User: A tryptophan sits on a helix at the binding site of this GST C-terminal domain-containing protein from Cunninghamellaceae. How does a 64-residue minibinder fit around it?

The target sequence, possibly one domain of the protein: MTFTNAKLHYFIFQNKPATAGFGEILNLFLKDAGIEFEYVRYTWEEWPTIKDDLAVAKGLGHVTMPILEINGKVFNKTAPTLRYLSKQLGKYHGASAEEDHHLDVASDIFRDHLGTFGPLFRCTDEEKLREHFEKDTKKYLAAYETLYAEKDNGPYLLGENVSYADFLVYHLIDDESFALRDQCDLIHVIQQDYKHVAAFIQAFNERPNLSAYLSSLKSAQ

The starting binder: MTKRELLIKALAEIAAALEGVFTVEELIEIFSKFTDEQLKDVYDNLEEEEFAPDADGPYEAFFG

The two are predicted to dock like this:
């Protein structure tokens, strides 16, 4: 499948070098799939002034960023957009009701995890960050560990082949690792205590279309 | 402060912290000129990713 004139529209973030939020999930997915695109970034106060032209005039009824413009259409809502792209590509999705359910469970757990996490990007209260790590982070890492352990032929949620839901999980762990950077080395914690999640992260970092990009983010640290 | 002014202050504090382009004071001035619908547009995107303040939030106080 060939995709042309792709544009990803999303906000500027300062707290993590150019890689925070739902826009990065789509950025990673598009790069992995080999889809060329332009990444267009905005300030939060610009959004109400461009919403109509960018989205409403193009037929989008519920309008939040990120917005993917691809094949002459616009899409929003990150997980549904990933599912749409997966179906168009003929990969990244489940091959059965059972596999689809497994990915949907991961996606819902991702949303529950996100609900505990969002304010931490701007949080400087060390005790709140420590409590989040001890309670919420460990809870969701354990949930992910269970999901990733269900496939013996890993390292991904469905086994050997990456799924759209792997992008959700990877990025939220990466954002949380950044938010908790003064509390712990979250990647090291995962390597010690969450072996299947660790294997997933390593394999994801080594993906041919992502490895150069992801390595460039680490050297900017 | 009015309920509207409380909402604007909360949105400005969050947006300034996330984007790093304008100060809180500058965003308060910009958002003060917005319609209620435009303020809701900003809030809806913050909420989409769980960045928005929630249970005792200025959004519920202002919009109901």
């Amino acid at each position: 499948m060939t995709f042309t004139n792709a544009k990803l529209h999303y906000f500027i973030f300062q707290n993590k070098p150019a890689t925070a939020g739902f826009g990065e999930i789509l950025n990673l997915f598009l790069k992995d799939a080999g889809i060329e695109f332009e990444y267009v970034r905005y300030t939060w106060e610009e959004w109400p002034t461009i919403k109509d032209d960018l989205a409403v005039a193009k037929g989008l009824g519920h309008v939040t960023m990120p917005i993917l413009e691809i094949n002459g259409k616009v899409f929003n809502k990150t997980a549904p957009t990933l599912r749409y792209l997966s179906k168009q590509l003929g990969k990244y999705h489940g091959a059965s009701a059972e596999e689809d359910h497994h990915l949907d469970v991961a996606s819902d757990i991702f949303r529950d995890h996100l609900g505990t996490f969002g304010p931490l990007f701007r949080c400087t209260d060390e005790e709140k960050l420590r409590e989040h790590f001890e309670k919420d982070t460990k809870k969701y890492l354990a949930a992910y560990e269970t999901l990733y352990a269900e496939k013996d032929n890993g390292p991904y949620l469905l086994g050997e082949n990456v799924s759209y839901a792997d992008f959700l999980v990877y990025h939220l762990i990466d954002d949380e690792s950044f938010a908790l950077r003064d509390q712990c080395d979250l990647i090291h914690v995962i390597q010690q205590d969450y072996k299947h999640v660790a294997a997933f992260i390593q394999a994801f970092n080594e993906r041919p279309n992502l490895s150069a990009y992801l390595s460039s983010l680490k050297s900017a640290q | 402060m009015t309920k509207r002014e409380l909402l604007i202050k909360a949105l400005a504090e969050i947006a300034a912290a996330l984007e790093g382009v304008f100060t809180v004071e500058e965003l308060i001035e910009i958002f003060s000129k917005f319609t209620d619908e435009q303020l809701k547009d900003v809030y809806d995107n913050l909420e989409e990713e769980e960045f928005a303040p929630d249970a005792d939030g200025p959004y519920e106080a202002f919009f109901g």

Model: That tryptophan is the target's Trp44, touched by the binder's Ala15, Leu18, Glu19, Asn45 and Leu46. All structures and binding effects here are computed, not measured, and may be mistaken.

User: Take the binder's alanine 17 to serine, in helix 1. Ala17 touches the target's Arg122, and its backbone hydrogen-bonds to Gln14. Does predicted binding match, exceed or fall short of the start?

Model: It roughly matches. Serine keeps the Arg122 contact and loses the Gln14 bond, while the binder's Leu18 gains a backbone bond to the target's Asn15, perhaps an even trade. Alanine stays.

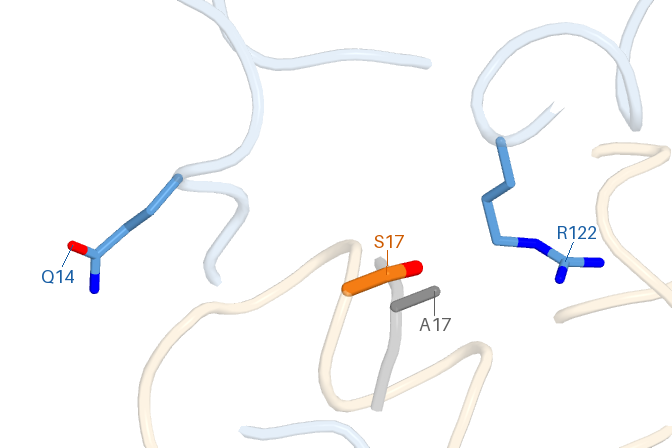
Alanine 17 to serine near Gln14 and Arg122, with the old side chain gray, the new one orange and target residues blue. These views use one predicted model apiece and draw its polar contacts as dashes; the discussion ignores those that don't recur across predictions.

User: Glutamine 38 to aspartate, in helix 3, where Gln38 rests on the target's Pro48. Is predicted binding up, down or flat?

Model: Up. Aspartate keeps that contact and adds a salt bridge to the target's Lys51, so a small, negative side chain probably suits this spot. This becomes the best design so far.

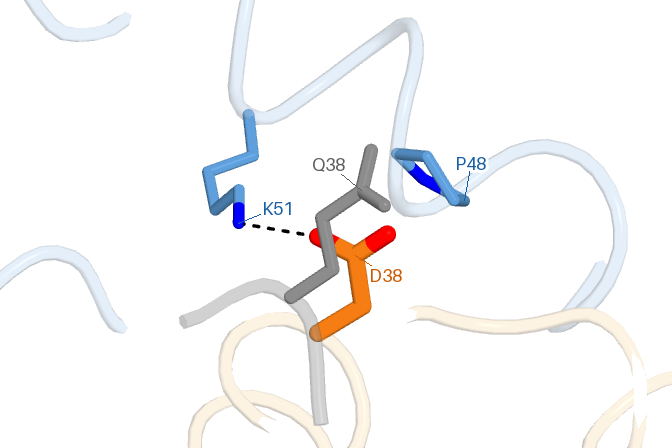
Glutamine 38 to aspartate, with the target's Pro48 and Lys51.

User: Glu49, in binder helix 3, touches the target's Gly21 and hydrogen-bonds to Tyr10 and the Phe22 backbone. Would glutamate 49 to tryptophan be a step backward?

Model: Yes, predicted binding worsens. The ring reaches the target's Ile25, Phe110, Leu114 and Leu172, among others, but both hydrogen bonds go. Extra hydrophobic contact apparently cannot replace them.

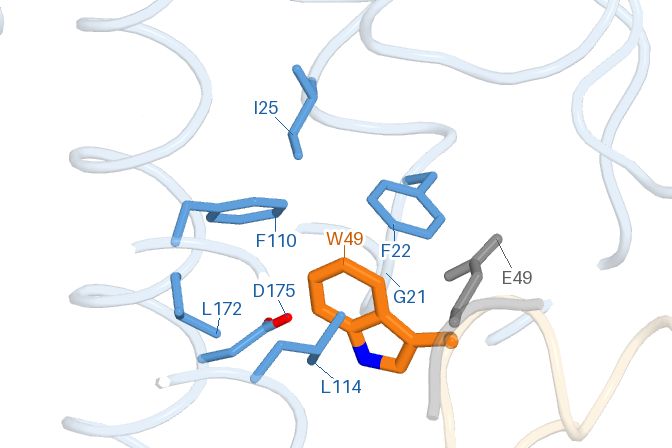
Glutamate 49 to tryptophan among the target's Gly21, Phe22, Ile25, Phe110, Leu114, Leu172 and Asp175.

User: Glu19, in binder helix 1, lies against the target's Thr43 and Trp44 and bonds to the backbones of Trp44 and Gln14. How does glutamate 19 to arginine compare with the best design so far?

Model: It falls short in the prediction. Arginine touches only the target's Asn15. Unlike a carboxylate, it cannot accept a hydrogen bond from the Trp44 backbone, which may explain the loss.

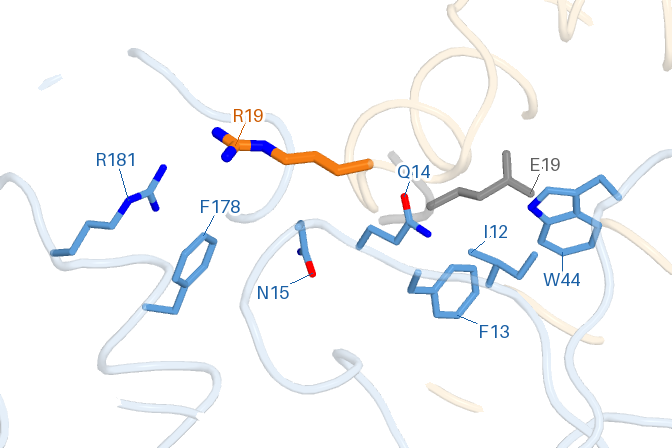
Glutamate 19 to arginine near the target's Ile12, Phe13, Gln14, Asn15 and Trp44.

User: Leucine 18 to isoleucine? Leu18 meets the target's Phe13 and Phe121, with backbone bonds to Gln14 and Asn15. Which way does modelled binding go?

Model: Up. Isoleucine gives up the Asn15 bond but adds the target's Phe11, so its branched shape may fit this aromatic cluster better. The binder's Pro53 now meets Pro119 and its Asp54 pairs with Arg122, although Asp38 loses its salt bridge. The best design so far now carries Ile18 and Asp38.

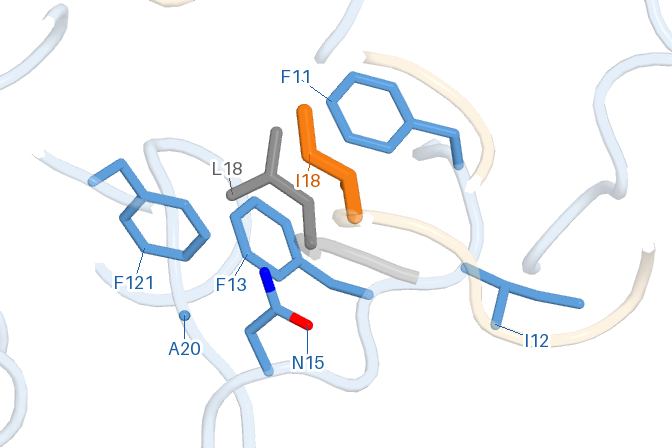
Leucine 18 to isoleucine beside the target's Phe11, Phe13, Asn15 and Phe121.

User: The binder's loop residue Glu50 pairs with the target's Arg111 and touches Leu114 and Gly115. Is glutamate 50 to aspartate a setback?

Model: Yes, binding is predicted to weaken. Aspartate keeps Leu114 and Gly115 but seems too short to reach Arg111. The binder's contacts with Pro119 and Arg122 through Pro53 and Asp54 also go.

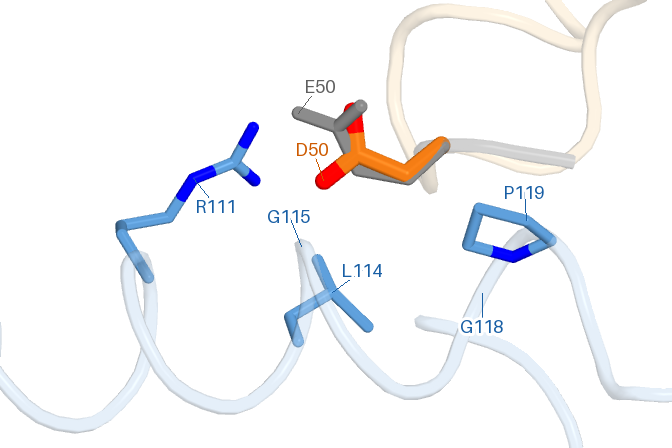
Glutamate 50 to aspartate, with the target's Arg111, Leu114 and Gly115.

User: The binder's own Phe22, in a loop, lies against the target's Thr43 and Glu45. Does phenylalanine 22 to tyrosine retain, raise or lower predicted binding?

Model: It lowers it, despite keeping both contacts and adding a hydrogen bond to Glu45. The cost may lie elsewhere, since the binder's Phe51, Pro53 and Asp54 each lose a contact.

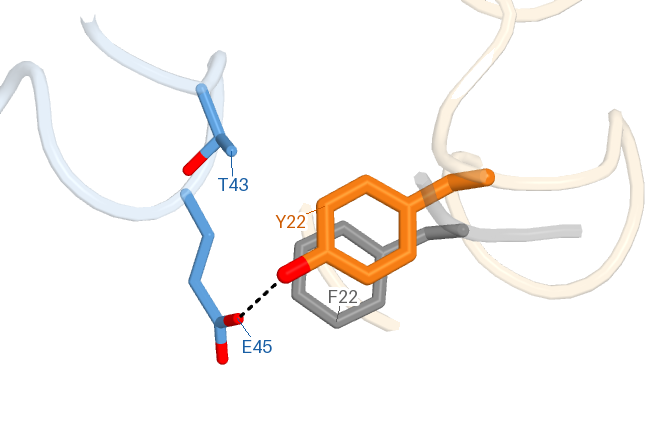
Phenylalanine 22 to tyrosine beside the target's Thr43 and Glu45.

User: Proline 53 to serine, in helix 4, where the proline touches the target's Pro119. Up, down or flat?

Model: Flat, as predicted binding goes. Serine makes the same contact, suggesting that the ring is dispensable. Proline stays.

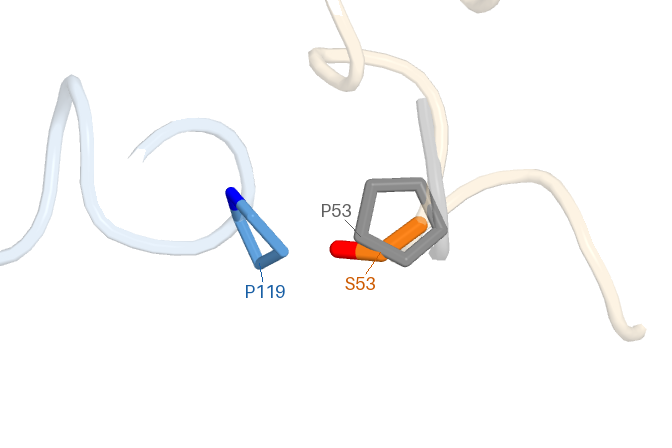
Proline 53 to serine next to the target's Pro119.

User: Would phenylalanine 22 to lysine, replacing the binder's ring against the target's Thr43 and Glu45, be a step backward?

Model: Yes, modelled binding worsens. Lysine forms a salt bridge with Glu45 but loses the close fit against both residues. Taken with tyrosine, this suggests a plain nonpolar ring serves better than a polar partner for Glu45.

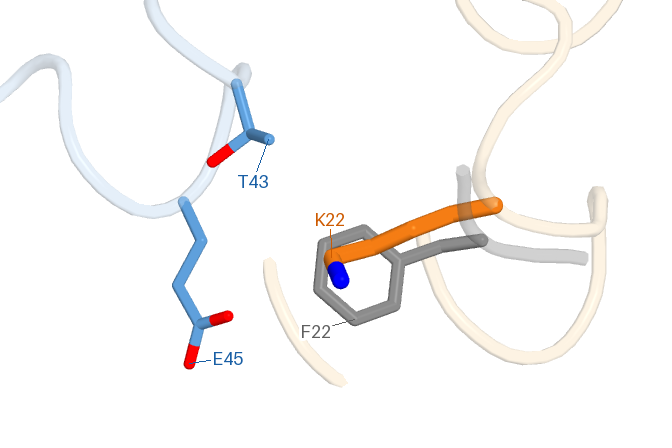
Phenylalanine 22 to lysine beside the target's Thr43 and Glu45.

User: How does proline 53 to leucine, again at the contact with the target's Pro119, compare with the best design so far?

Model: It retains about the same predicted binding. Leucine also touches Pro119, so the position looks tolerant. The mutation is not kept.

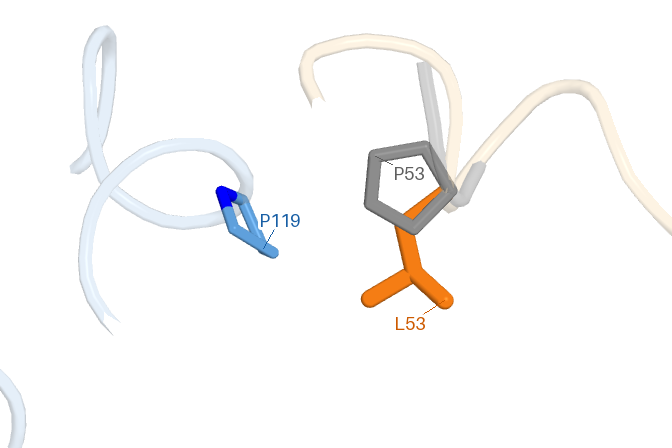
Proline 53 to leucine next to the target's Pro119.

User: Ala17 now touches the target's Arg122 and bonds through its backbone to Asn15. Where does predicted binding go after alanine 17 to glutamate?

Model: Down. Glutamate touches Arg122 without forming a salt bridge, its backbone bond shifts to Gln14, and the binder's Asp54 loses its pairing with Arg122. Since serine is tolerated, added length or charge may be the problem.

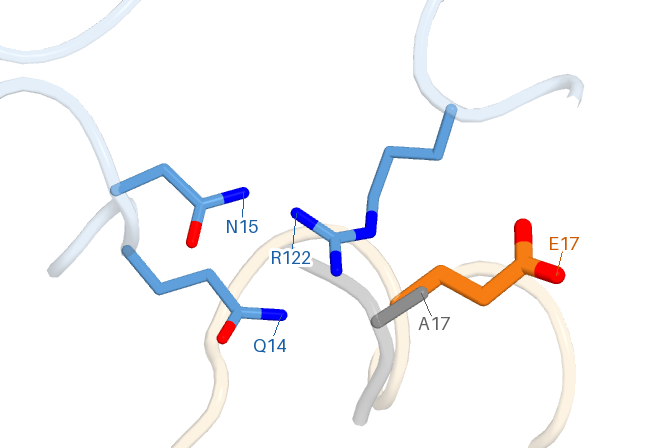
Alanine 17 to glutamate near the target's Gln14, Asn15 and Arg122.

User: With Ile18 in place, the binder's Glu19 touches the target's Ile12, Thr43 and Trp44 and still bonds to the Trp44 backbone. Is glutamate 19 to arginine a step backward here?

Model: Yes, a large one in the prediction. All those contacts vanish, leaving a backbone bond to Gln14. A long, positive side chain seems ill suited to this niche in either setting.

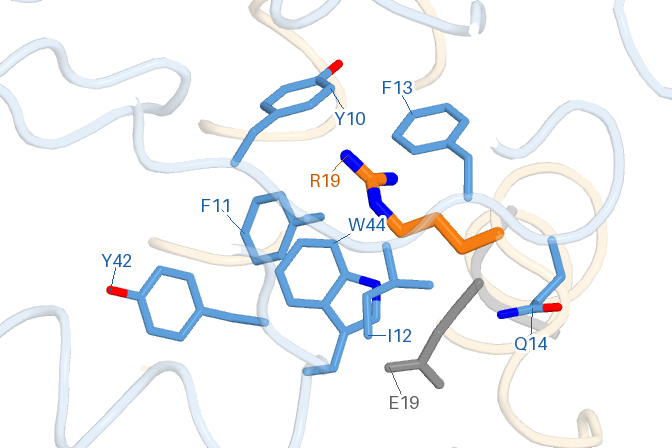
Glutamate 19 to arginine near the target's Ile12, Gln14 and Trp44.

User: Glu48, in binder helix 3, pairs with the target's Lys77, touches Phe22 and Thr64, and bonds through its backbone to Arg111. Does glutamate 48 to aspartate hold, gain or lose predicted binding?

Model: It loses a great deal. The Lys77 salt bridge and Thr64 contact survive, but Phe22 and Arg111 are lost. Charge alone seems insufficient without glutamate's reach.

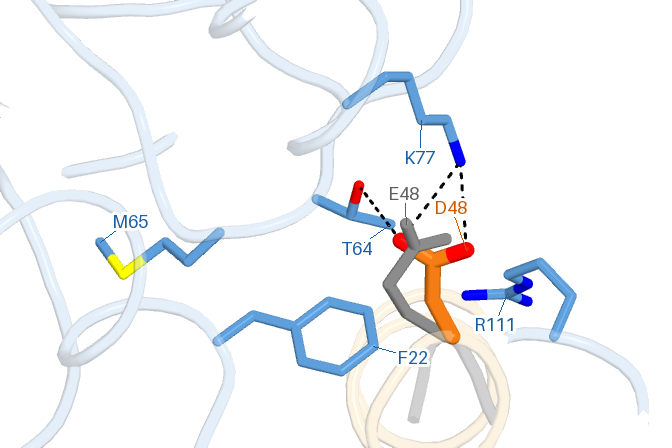
Glutamate 48 to aspartate, with the target's Phe22, Thr64, Lys77 and Arg111.

User: Aspartate 38 to tyrosine, where Asp38 sits against the target's Pro48. Is predicted binding up, down or flat?

Model: Far down. No reliable bound arrangement emerges, so contacts cannot explain it. Crowding by the large ring is only a guess.

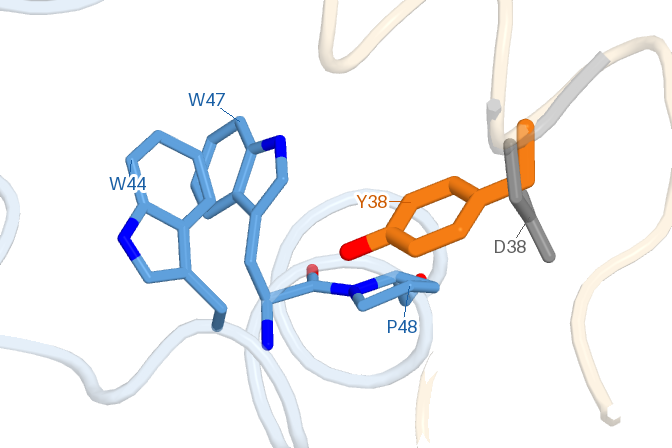
Aspartate 38 to tyrosine, laid onto the earlier design's pose, near the target's Trp44, Trp47 and Pro48.

User: Glu49 still bonds to the target's Tyr10 and Phe22 backbone. Would glutamate 49 to tryptophan set back the design that carries Ile18?

Model: Yes, predicted binding drops. This time the ring lies among the target's Tyr10, Phe11, Phe13, Phe22 and Trp44 and bonds to the Met65 backbone. Both original bonds are gone, and binder helix 1 loses contacts, perhaps displaced by the bulk.

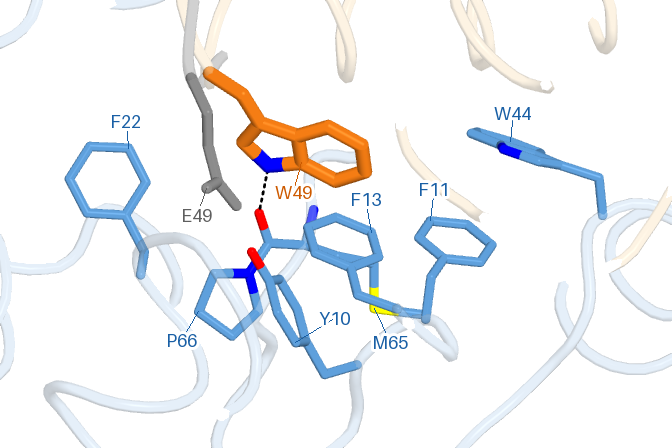
Glutamate 49 to tryptophan among the target's Tyr10, Phe11, Phe13, Phe22, Trp44 and Met65.

User: How does glutamate 19 to aspartate compare, given Glu19's contacts with the target's Ile12, Thr43 and Trp44?

Model: It roughly retains predicted binding, though aspartate only touches Trp44 and lacks the backbone bond. Losing that bond therefore cannot by itself explain arginine's results; charge or size probably matters more. Glutamate stays.

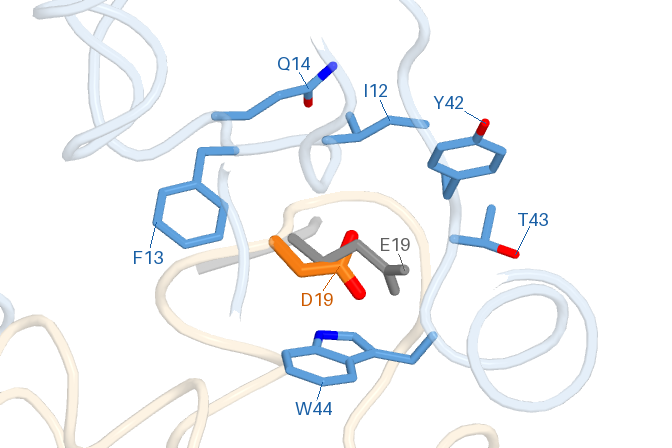
Glutamate 19 to aspartate near the target's Ile12, Thr43 and Trp44.

User: Isoleucine 18 to serine? Ile18 nestles against the target's Phe11, Phe13 and Phe121, with a backbone bond to Gln14. Which way does modelled binding move?

Model: Down. Serine keeps only Phe13, and is probably too small and polar to fill the cluster.

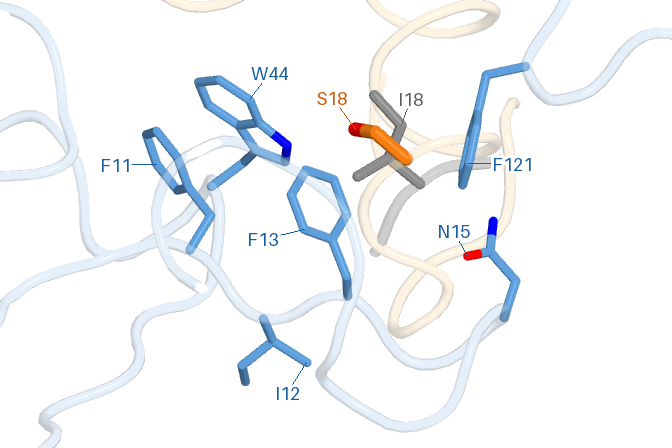
Isoleucine 18 to serine beside the target's Phe11, Phe13 and Phe121.

User: Is glutamate 49 to tyrosine a step backward, at the residue bonded to the target's Tyr10 and Phe22 backbone?

Model: Yes, predicted binding weakens. Tyrosine touches the target's Gly21, Phe22 and Leu114 and hydrogen-bonds to Asp175, but like tryptophan it forfeits the two bonds that seem to anchor glutamate.

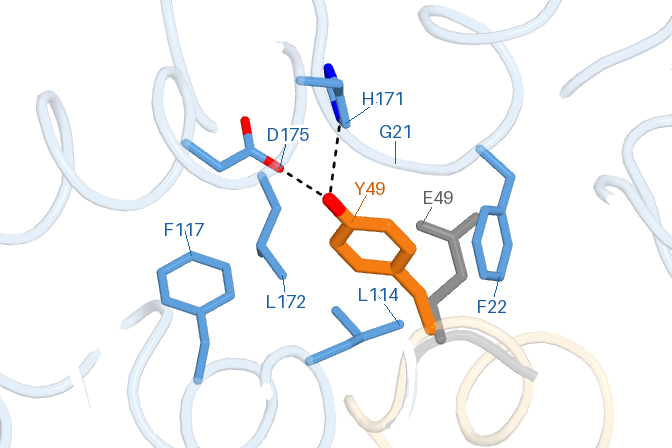
Glutamate 49 to tyrosine near the target's Gly21, Phe22, Leu114 and Asp175.

User: Which design is best overall?

Model: The one with glutamine 38 to aspartate and leucine 18 to isoleucine. It has a confidently modelled interface and is predicted to bind better than the start.

Its sequence: MTKRELLIKALAEIAAAIEGVFTVEELIEIFSKFTDEDLKDVYDNLEEEEFAPDADGPYEAFFG

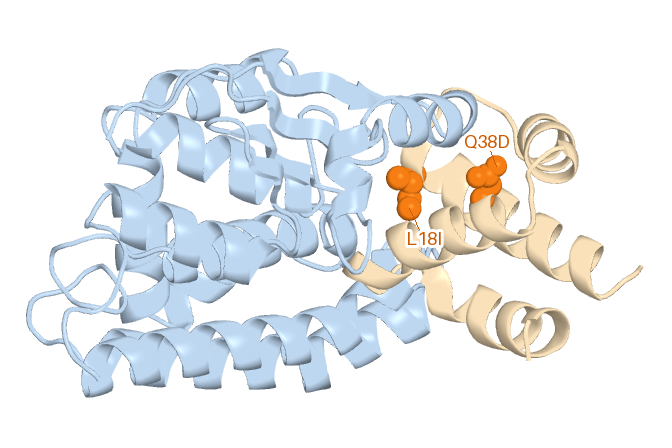
The whole final complex, with the target pale blue, the binder pale orange and side chains that differ from the start as orange spheres.

User: What does this target want from a binder?

Model: The predictions favor nonpolar cover for the target's Trp44 and isoleucine at binder position 18, against its Phe11, Phe13 and Phe121. They favor glutamates at 48, 49 and 50, reaching the target's Lys77, Tyr10 and Arg111 respectively. An acid suits 19, phenylalanine suits 22, and aspartate suits 38, though its salt bridge comes and goes. Position 17 does best small, while 53 is tolerant.

They disfavor shortening 48 or 50, large rings at 38 or 49, arginine at 19, glutamate at 17, serine at 18 and polar groups at 22. A new hydrogen bond or salt bridge often fails to make up for the fit it disturbs.